How does a protein get a grip on a surface covered in charges? Charged side chains are comfortable in water, and a binder has to compensate them for any water it displaces. Our site poses that problem on a set of helices, where acidic and basic residues surround a few nonpolar ones. The target is a lysozyme inhibitor LprI-like N-terminal domain-containing protein from Enterobacterales, possibly a single domain of it, and our binder is a nanobody.

The target: MRRILAVILLYSSFSHSADICHNITTSDQVASCSESKKDLADEYLNKQYSALLSKVNSAYMNDEFLKQEFVKNIKVAQRDWIKFRDSNCQLYSFQIDNKSPAYQTTFNECVAKMSEARGKELAELSGNI

The starting nanobody: QVQLVESGGGSVQAGGSLRLSCAASGTIFFIDVMGWFRQAPGKEREGVAALNTKDGSTYYADSVKGRFTVSLDNAKNTVYLQMNSLKPEDTALYYCAAAFFADPDDFDESEVDYWGQGTQVTVSA

Here is the predicted structure of the unmutated complex.
């Protein structure tokens, strides 16, 4: 008599947490989705900024003065750019009630678009070093 | 934009303690330094303490070193200033400050991008 051991594979069902941008039905959910898009674009920009600094540090490792000047120029440019981005996106949102979800959506989508574009500019700069 | 909201100011006798809080909100992802400045009556605003929000490194003015501690709660985006052994000379309007793409050792008034409205600290003899 052969004993057949049936191995029952227990398939664990994970609770489906919807992406915040999935199945949107309210203006509050649109605003929350726009914040997620902004955060992802800022993460992308931060990665490109860090990669640019890393590339400068390695490419200029034998010229400490020029390395420090390049890093300083990058930081100045980023500080000026972030202030412009925030002012520009506030301008685009100016006519919207700043307590409404639509204000938050408009501001966040502007920030996401600009931060993604800036990340690509920094990647291009990094590629030329 | 970034908003900085201070709290925790007040009056205390010399030798006492206070804890200031600064909650940051808005487009704060690239804020690399947060810190505290103070302005005593008839004096220029001076740096007190600063913290790198990414690596936790700190800087203190010599006048407060060993008495004041700056710390960060990342989950709340809130910087604290614990002020111990307070002296009448610590009486000032205390401002929270934040900077994009900065280092704590370069954190002077010209490098500040955003200011809080200030909270009063008064130390009586």
């Amino acid at each position: 008599m052969r004993r057949i051991l049936a191995v029952i594979l227990l398939y664990s069902s994970f609770s489906h947490s919807a992406d915040i941008c999935h199945n949107i039905t309210t203006s509050d959910q649109v605003a929350s989705c726009s914040e997620s898009k902004k955060d992802l674009a800022d993460e992308y920009l931060n990665k490109q900024y860090s990669a640019l600094l890393s590339k400068v540090n390695s490419a200029y490792m034998n010229d400490e003065f020029l390395k420090q000047e390049f890093v300083k120029n990058i930081k100045v440019a980023q500080r000026d750019w972030i202030k412009f981005r925030d002012s520009n996106c506030q301008l685009y949102s100016f006519q919207i009630d700043n307590k409404s979800p639509a204000y938050q959506t408009t501001f966040n989508e502007c920030v996401a678009k600009m931060s993604e574009a800036r990340g690509k500019e920094l990647a291009e700069l990094s590629g030329n070093i | 934009q970034v908003q900085l909201v201070e709290s925790g100011g007040g009056s205390v006798q010399a030798g006492g303690s206070l804890r200031l809080s600064c909650a940051a909100s808005g487009t704060i992802f690239f804020i690399d330094v947060m810190g505290w400045f103070r302005q005593a009556p008839g004096k220029e605003r001076e740096g007190v303490a600063a913290l790198n929000t990414k690596d936790g490194s700190t800087y203190y003015a010599d006048s407060v070193k060993g008495r004041f501690t700056v710390s960060l709660d990342n989950a709340k985006n809130t910087v604290y200033l614990q002020m111990n052994s307070l002296k009448p000379e610590d009486t000032a309007l205390y401002y929270c400050a934040a900077a994009f793409f900065a280092d704590p050792d370069d954190f002077d008034e010209s490098e500040v991008d955003y200011w809080g409205q200030g909270t009063q600290v008064t130390v009586s003899a």

Every structure and verdict here comes from prediction, with no affinity measured. Numbering runs sequentially along each chain, without an antibody scheme.

At the outset, the nanobody's CDR1 loop lies against target residues including Asp42 and Asn46, while CDR3 meets the target's stretch from Lys75 to Lys83. We mutate only the nanobody, and each mutant is built on and compared with the best design so far, the incumbent.

## Mutant 1: Phe30 to Asn

We begin in CDR1, changing Phe30 to Asn. The ring rests on the target's Asp42, Leu45, Asn46 and Ile82. The modelled interaction gets much weaker, and the nanobody can no longer be placed reliably. A small amide probably cannot cover the leucine and isoleucine as the ring does.

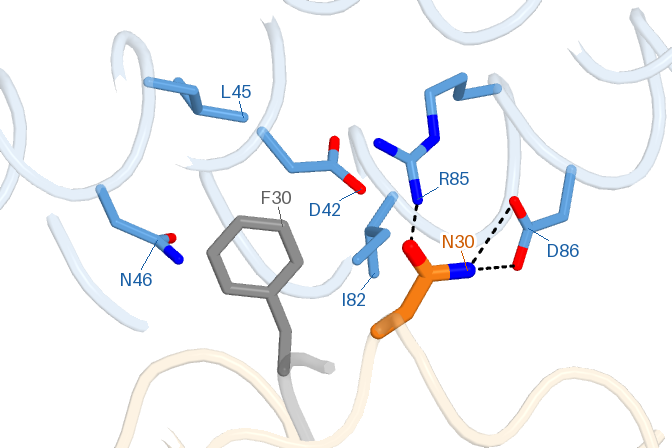
Phe30 to Asn, with the old side chain gray, the new one orange and target residues, including Asp42, Leu45, Asn46 and Ile82, blue. In every panel, a dashed line is a polar contact in that particular model; the description keeps to bonds found in a majority of the models.

## Mutant 2: Glu111 to Lys

In CDR3, Glu111 holds the target's Arg79 through a salt bridge and a backbone hydrogen bond. Changing it to Lys is predicted to strengthen binding, and we have a new incumbent. The backbone bond survives, and the lysine lies along Arg79. Elsewhere, the nanobody's Asp32 gains bonds to target Tyr49 and Lys75, its Phe101 reaches that same lysine, and its Thr27 loses its hold on target Asp86 and Phe107. This rearrangement may outweigh the lost salt bridge.

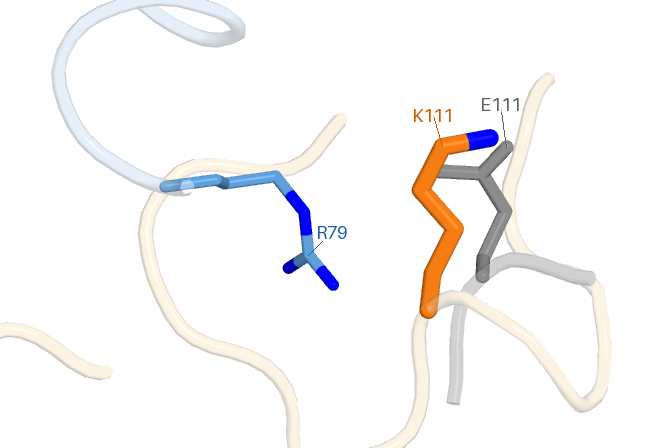
Glu111 to Lys, beside target Arg79.

## Mutant 3: Asp113 to Phe

Asp113 also pairs with the target's Arg79. With Phe in its place, the mutant is far inferior by the score. The ring contacts target Arg79, Ile82 and Lys83, but the salt bridge goes, as do the new bonds from the nanobody's Asp32. Extra packing seems a poor exchange for those interactions.

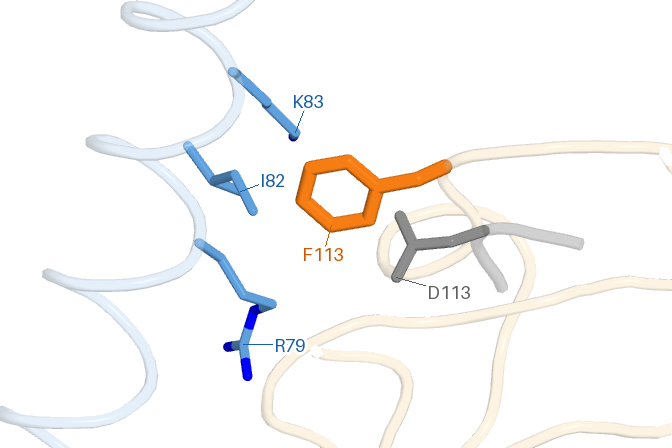
Asp113 to Phe, with target Arg79, Ile82 and Lys83.

## Mutant 4: Phe30 to Trp

Back on the patch around target Leu45 and Ile82, we take Phe30 to Trp. Predicted binding weakens sharply, and no dependable pose emerges. Since Asn also loses, the site appears to select for size and shape as well as nonpolar character.

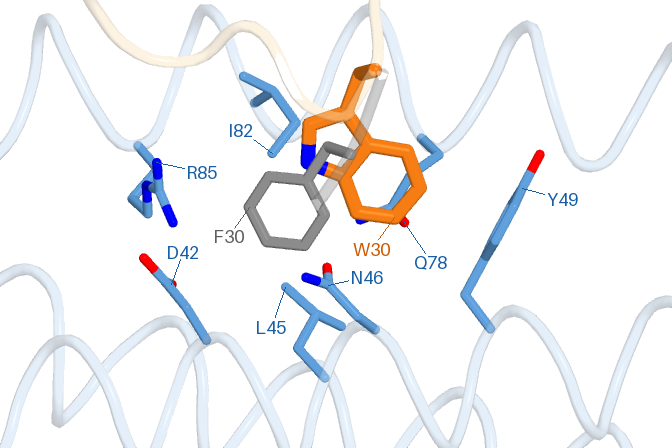
Phe30 to Trp, among target residues including Leu45, Tyr49 and Ile82.

## Mutant 5: Asp32 to Glu

Asp32, in CDR1, leans on and hydrogen-bonds to the target's Tyr49, and forms a salt bridge with its Lys75. When we lengthen it to Glu, the modelled interaction gets stronger, so Glu32 stays. It makes the same contacts, while the nanobody's Phe101 and Ala102 lose interactions with Lys75. The extra methylene may give the carboxylate a more comfortable reach, though the contacts alone do not explain the gain.

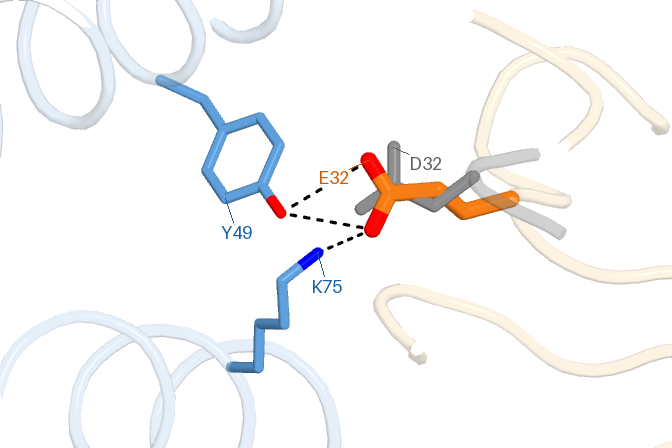
Asp32 to Glu, with target Tyr49 and Lys75.

## Mutant 6: Ala102 to Pro

Now consider Ala102 to Pro, at a CDR3 position that only grazes target Lys75 and Arg79. This is predicted to weaken binding. The proline finds no lasting partner, the pose shifts, and the nanobody's Phe29 and Phe30 both leave target Asp42. Proline restricts the backbone and lacks an amide hydrogen, either of which could disturb the loop.

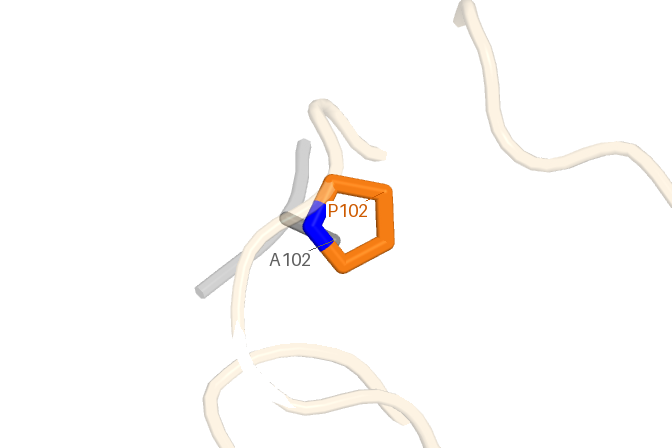
Ala102 to Pro, with the old binder laid onto the new pose and no target residue near enough to draw.

## Mutant 7: Phe101 to Asp

Next door, Phe101 nestles against the target's Tyr49, Gln78, Arg79 and Ile82. Replacing it with Asp makes the modelled interaction far weaker, leaving the pose uncertain. Despite the basic residues nearby, a carboxylate apparently cannot stand in for a broad nonpolar face.

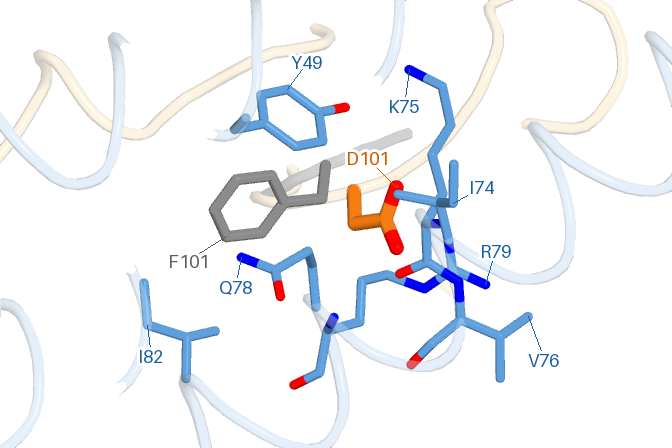
Phe101 to Asp, laid onto the earlier design's pose near target Tyr49, Lys75, Gln78, Arg79 and Ile82.

## Mutant 8: Phe100 to Tyr

Phe100 to Tyr adds a hydroxyl to a CDR3 ring that sits on target Ile82. The mutant is superior by the score and becomes the incumbent. Tyr100 sits on the same isoleucine, and no new contact accounts for the improvement.

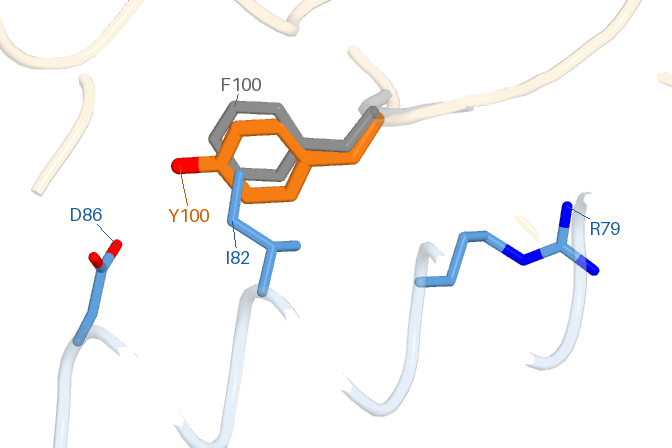
Phe100 to Tyr, with target Arg79, Ile82 and Asp86.

## Mutant 9: Phe29 to Ala and Phe101 to Trp

Here two mutations arrive together, Phe29 to Ala and Phe101 to Trp. The first ring covers target Asp42, Glu43 and Asn46, and the second covers target Tyr49, Gln78, Arg79 and Ile82. The pair is predicted to weaken binding greatly. Ala29 merely brushes Asn46, whereas Trp101 adds contacts with target Lys75 and Trp81 and a backbone hydrogen bond to Arg79. Lost packing at 29 or crowding at 101 could be responsible, and we cannot separate them.

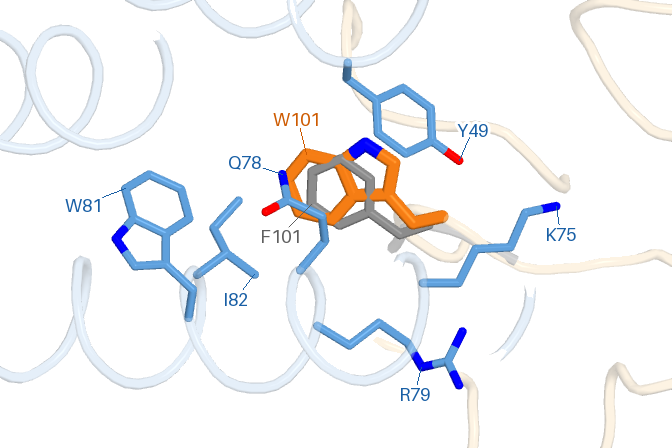
Phe101 to Trp, with target Tyr49, Lys75, Gln78, Arg79, Trp81 and Ile82.

## Mutant 10: Tyr114 to Phe

Tyr114 to Phe removes a hydroxyl from a CDR3 residue with no persistent target contact. The score is essentially unchanged, and we keep the incumbent. Phe114 likewise stays clear of the target, so the hydroxyl probably matters little to the interface.

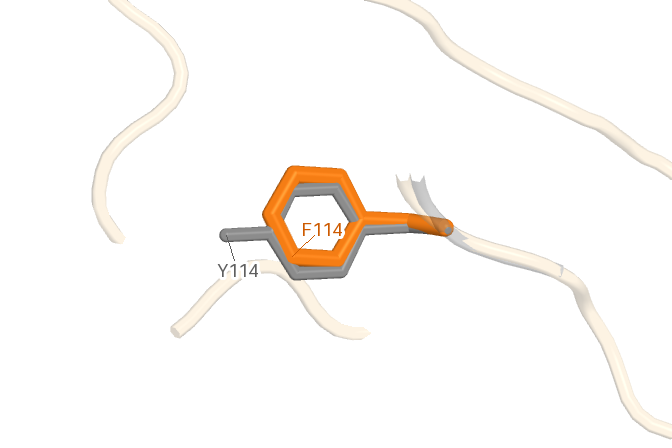
Tyr114 to Phe, with the old binder laid onto the new pose and no target residue within drawing range.

## Mutant 11: Pro104 to Ile

Pro104, also in CDR3, has no regular partner on the target either. With Ile there, the modelled interaction gets weaker. The isoleucine gains no steady contact, and the nanobody's Asp103 and Asp113 lose salt bridges to target Lys75 and Lys83, respectively. Perhaps proline holds the loop in a shape that presents those charges.

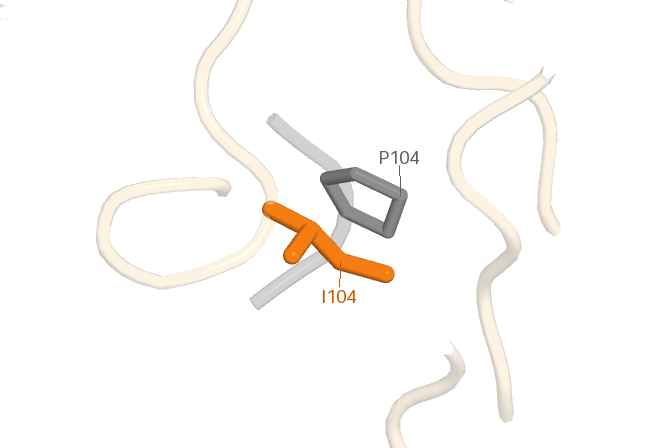
Pro104 to Ile, with no target residue close enough to show.

## Mutant 12: Tyr100 to Leu

What about Tyr100 to Leu, where the ring lies on target Ile82? By the score, it is much inferior. Leucine still touches Ile82 and makes a backbone hydrogen bond to target Arg79, but the bridge from nanobody Asp113 to target Lys83 disappears. Both Phe and Tyr do better, suggesting that a flat ring fits where a branched chain does not.

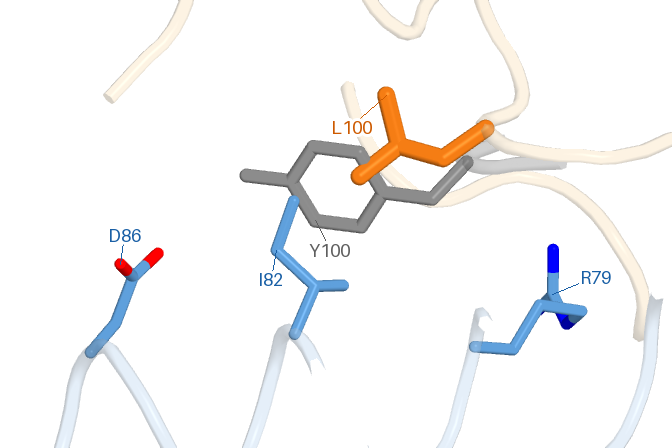
Tyr100 to Leu, beside target Arg79, Ile82 and Asp86.

## Mutant 13: Phe29 to Tyr

We now change Phe29 to Tyr, over the target's Asp42, Glu43 and Asn46. This mutation is predicted to weaken binding. Only the Asn46 contact remains, possibly because the longer, more polar side chain settles poorly against the two acids.

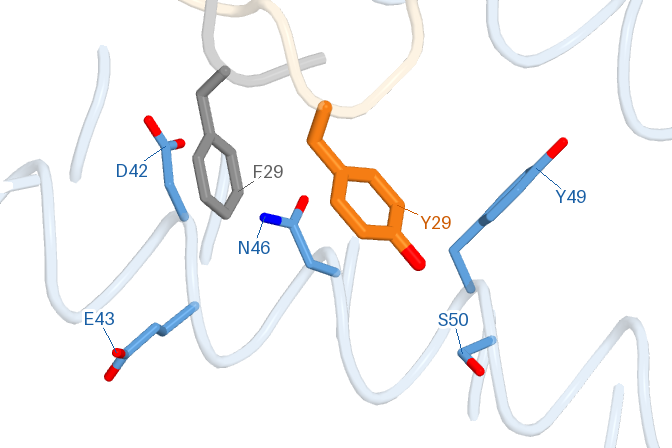
Phe29 to Tyr, with target residues including Asp42, Glu43 and Asn46.

## Mutant 14: Thr27 to Val and Phe101 to Gln

Thr27, in CDR1, just skims target Asp86, while Phe101 occupies its patch by target Tyr49 and Ile82. We change them to Val and Gln, respectively, and the modelled interaction becomes much weaker. There is no trustworthy pose to inspect. The earlier Asp result makes the missing ring a suspect, but valine may contribute.

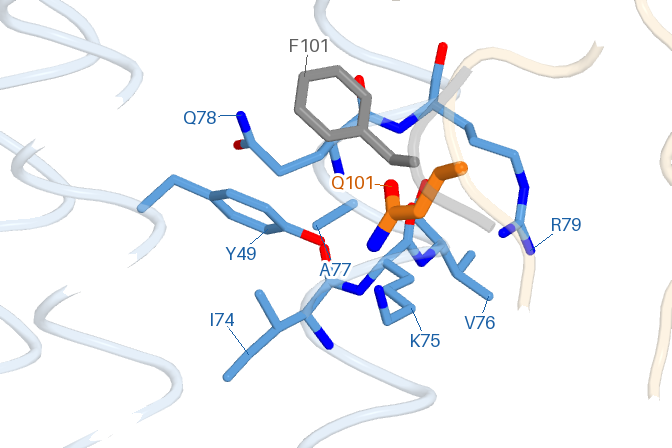
Phe101 to Gln, laid onto the earlier design's pose near target Tyr49, Lys75, Gln78 and Arg79.

## Mutant 15: Phe101 to Asn

Phe101 to Asn puts a neutral amide where the ring meets target Tyr49, Gln78, Arg79 and Ile82. The result is far inferior by the score, again without a reliable placement. Neutral and charged replacements both lose, which points to the missing nonpolar surface as the likely cause.

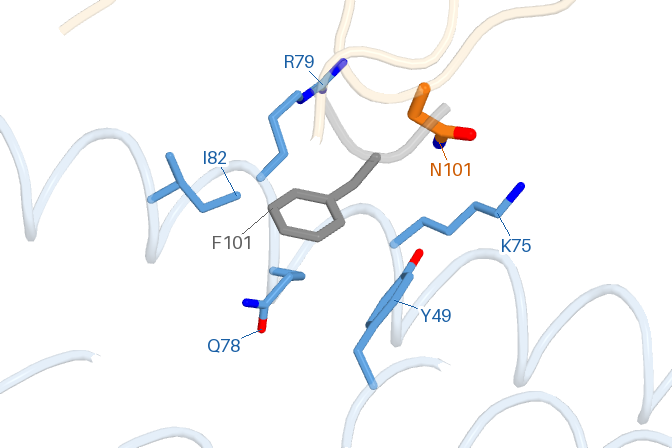
Phe101 to Asn, with target Tyr49, Lys75, Gln78, Arg79 and Ile82.

## Mutant 16: Thr27 to Arg and Phe29 to Ile

This mutant combines Thr27 to Arg with Phe29 to Ile. The threonine hardly reaches target Asp86, and the ring spans target Asp42, Glu43 and Asn46. Together they are predicted to strengthen binding, and both enter the incumbent. Arg27 forms salt bridges with target Asp39 and Asp42, although it approaches the like-charged Lys38. Ile29 keeps the ring's partners, and the nanobody's Ala102 regains a backbone hydrogen bond to target Lys75. The new charge pairs are a plausible explanation, but neither mutation is tested alone.

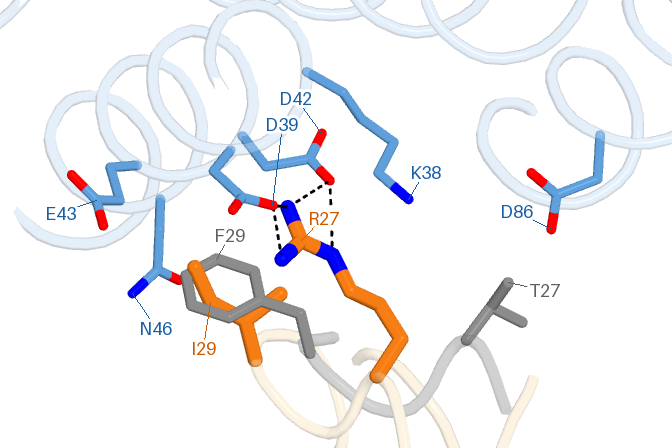
Thr27 to Arg and Phe29 to Ile, with target Lys38, Asp39, Asp42, Glu43, Asn46 and Asp86.

## Mutant 17: Ile29 to Asn and Glu32 to Asp

We take Ile29 to Asn, over target Asp42, Glu43 and Asn46, and Glu32 to Asp, at target Tyr49 and Lys75. The modelled interaction gets far weaker. Both new side chains make only glancing contact, and the nanobody's Arg27 loses its bridge to target Asp42. We have already seen Asp trail Glu at 32, and a polar residue at 29 may loosen the loop further, but their shares are unknown.

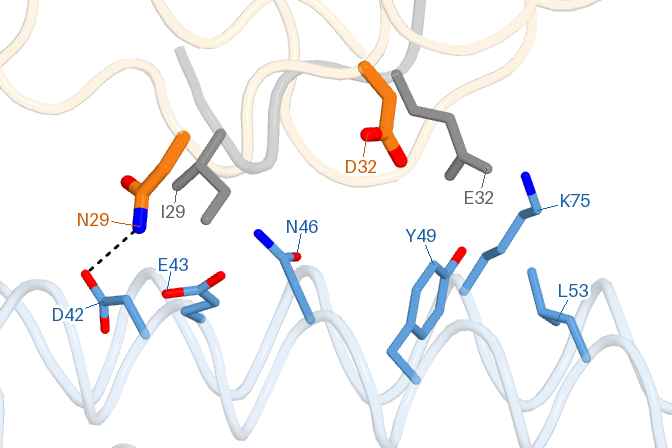
Ile29 to Asn and Glu32 to Asp, with target residues including Asp42, Asn46, Tyr49 and Lys75.

## What this target asks of a binder

The best design overall is mutant 16, far superior to the start by the score and with a confidently predicted interface. It carries Thr27 to Arg, Phe29 to Ile, Asp32 to Glu, Phe100 to Tyr and Glu111 to Lys.

Its sequence: QVQLVESGGGSVQAGGSLRLSCAASGRIIFIEVMGWFRQAPGKEREGVAALNTKDGSTYYADSVKGRFTVSLDNAKNTVYLQMNSLKPEDTALYYCAAAYFADPDDFDESKVDYWGQGTQVTVSA

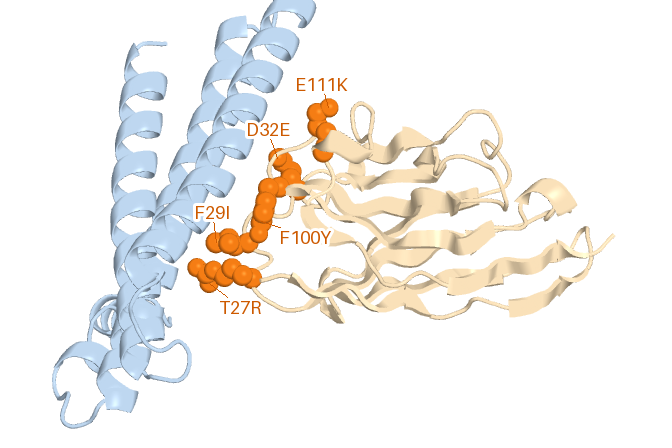
The whole final complex, with the target pale blue, the binder pale orange and side chains that differ from the start as orange spheres.

So how do we grip this charged surface? The predictions favor an aromatic core, with the nanobody's Phe30, Tyr100 and Phe101 gathered around target Ile82, and a nonpolar residue such as Ile at 29 alongside.

Around that core, they favor well-placed charges on the nanobody: Arg27 facing target Asp39 and Asp42, Glu32 and Asp103 facing target Lys75, and Asp113 facing target Arg79. Position 111 bonds to Arg79 through its backbone and prefers Lys to Glu, so charge matching alone is an incomplete guide.

The same predictions argue against small polar residues at 30 or 101, Trp at 30, Tyr at 29, Leu at 100 and Phe at 113. They also favor keeping the proline at 104 and avoiding one at 102, probably because CDR3 needs its shape to deliver these side chains to the target.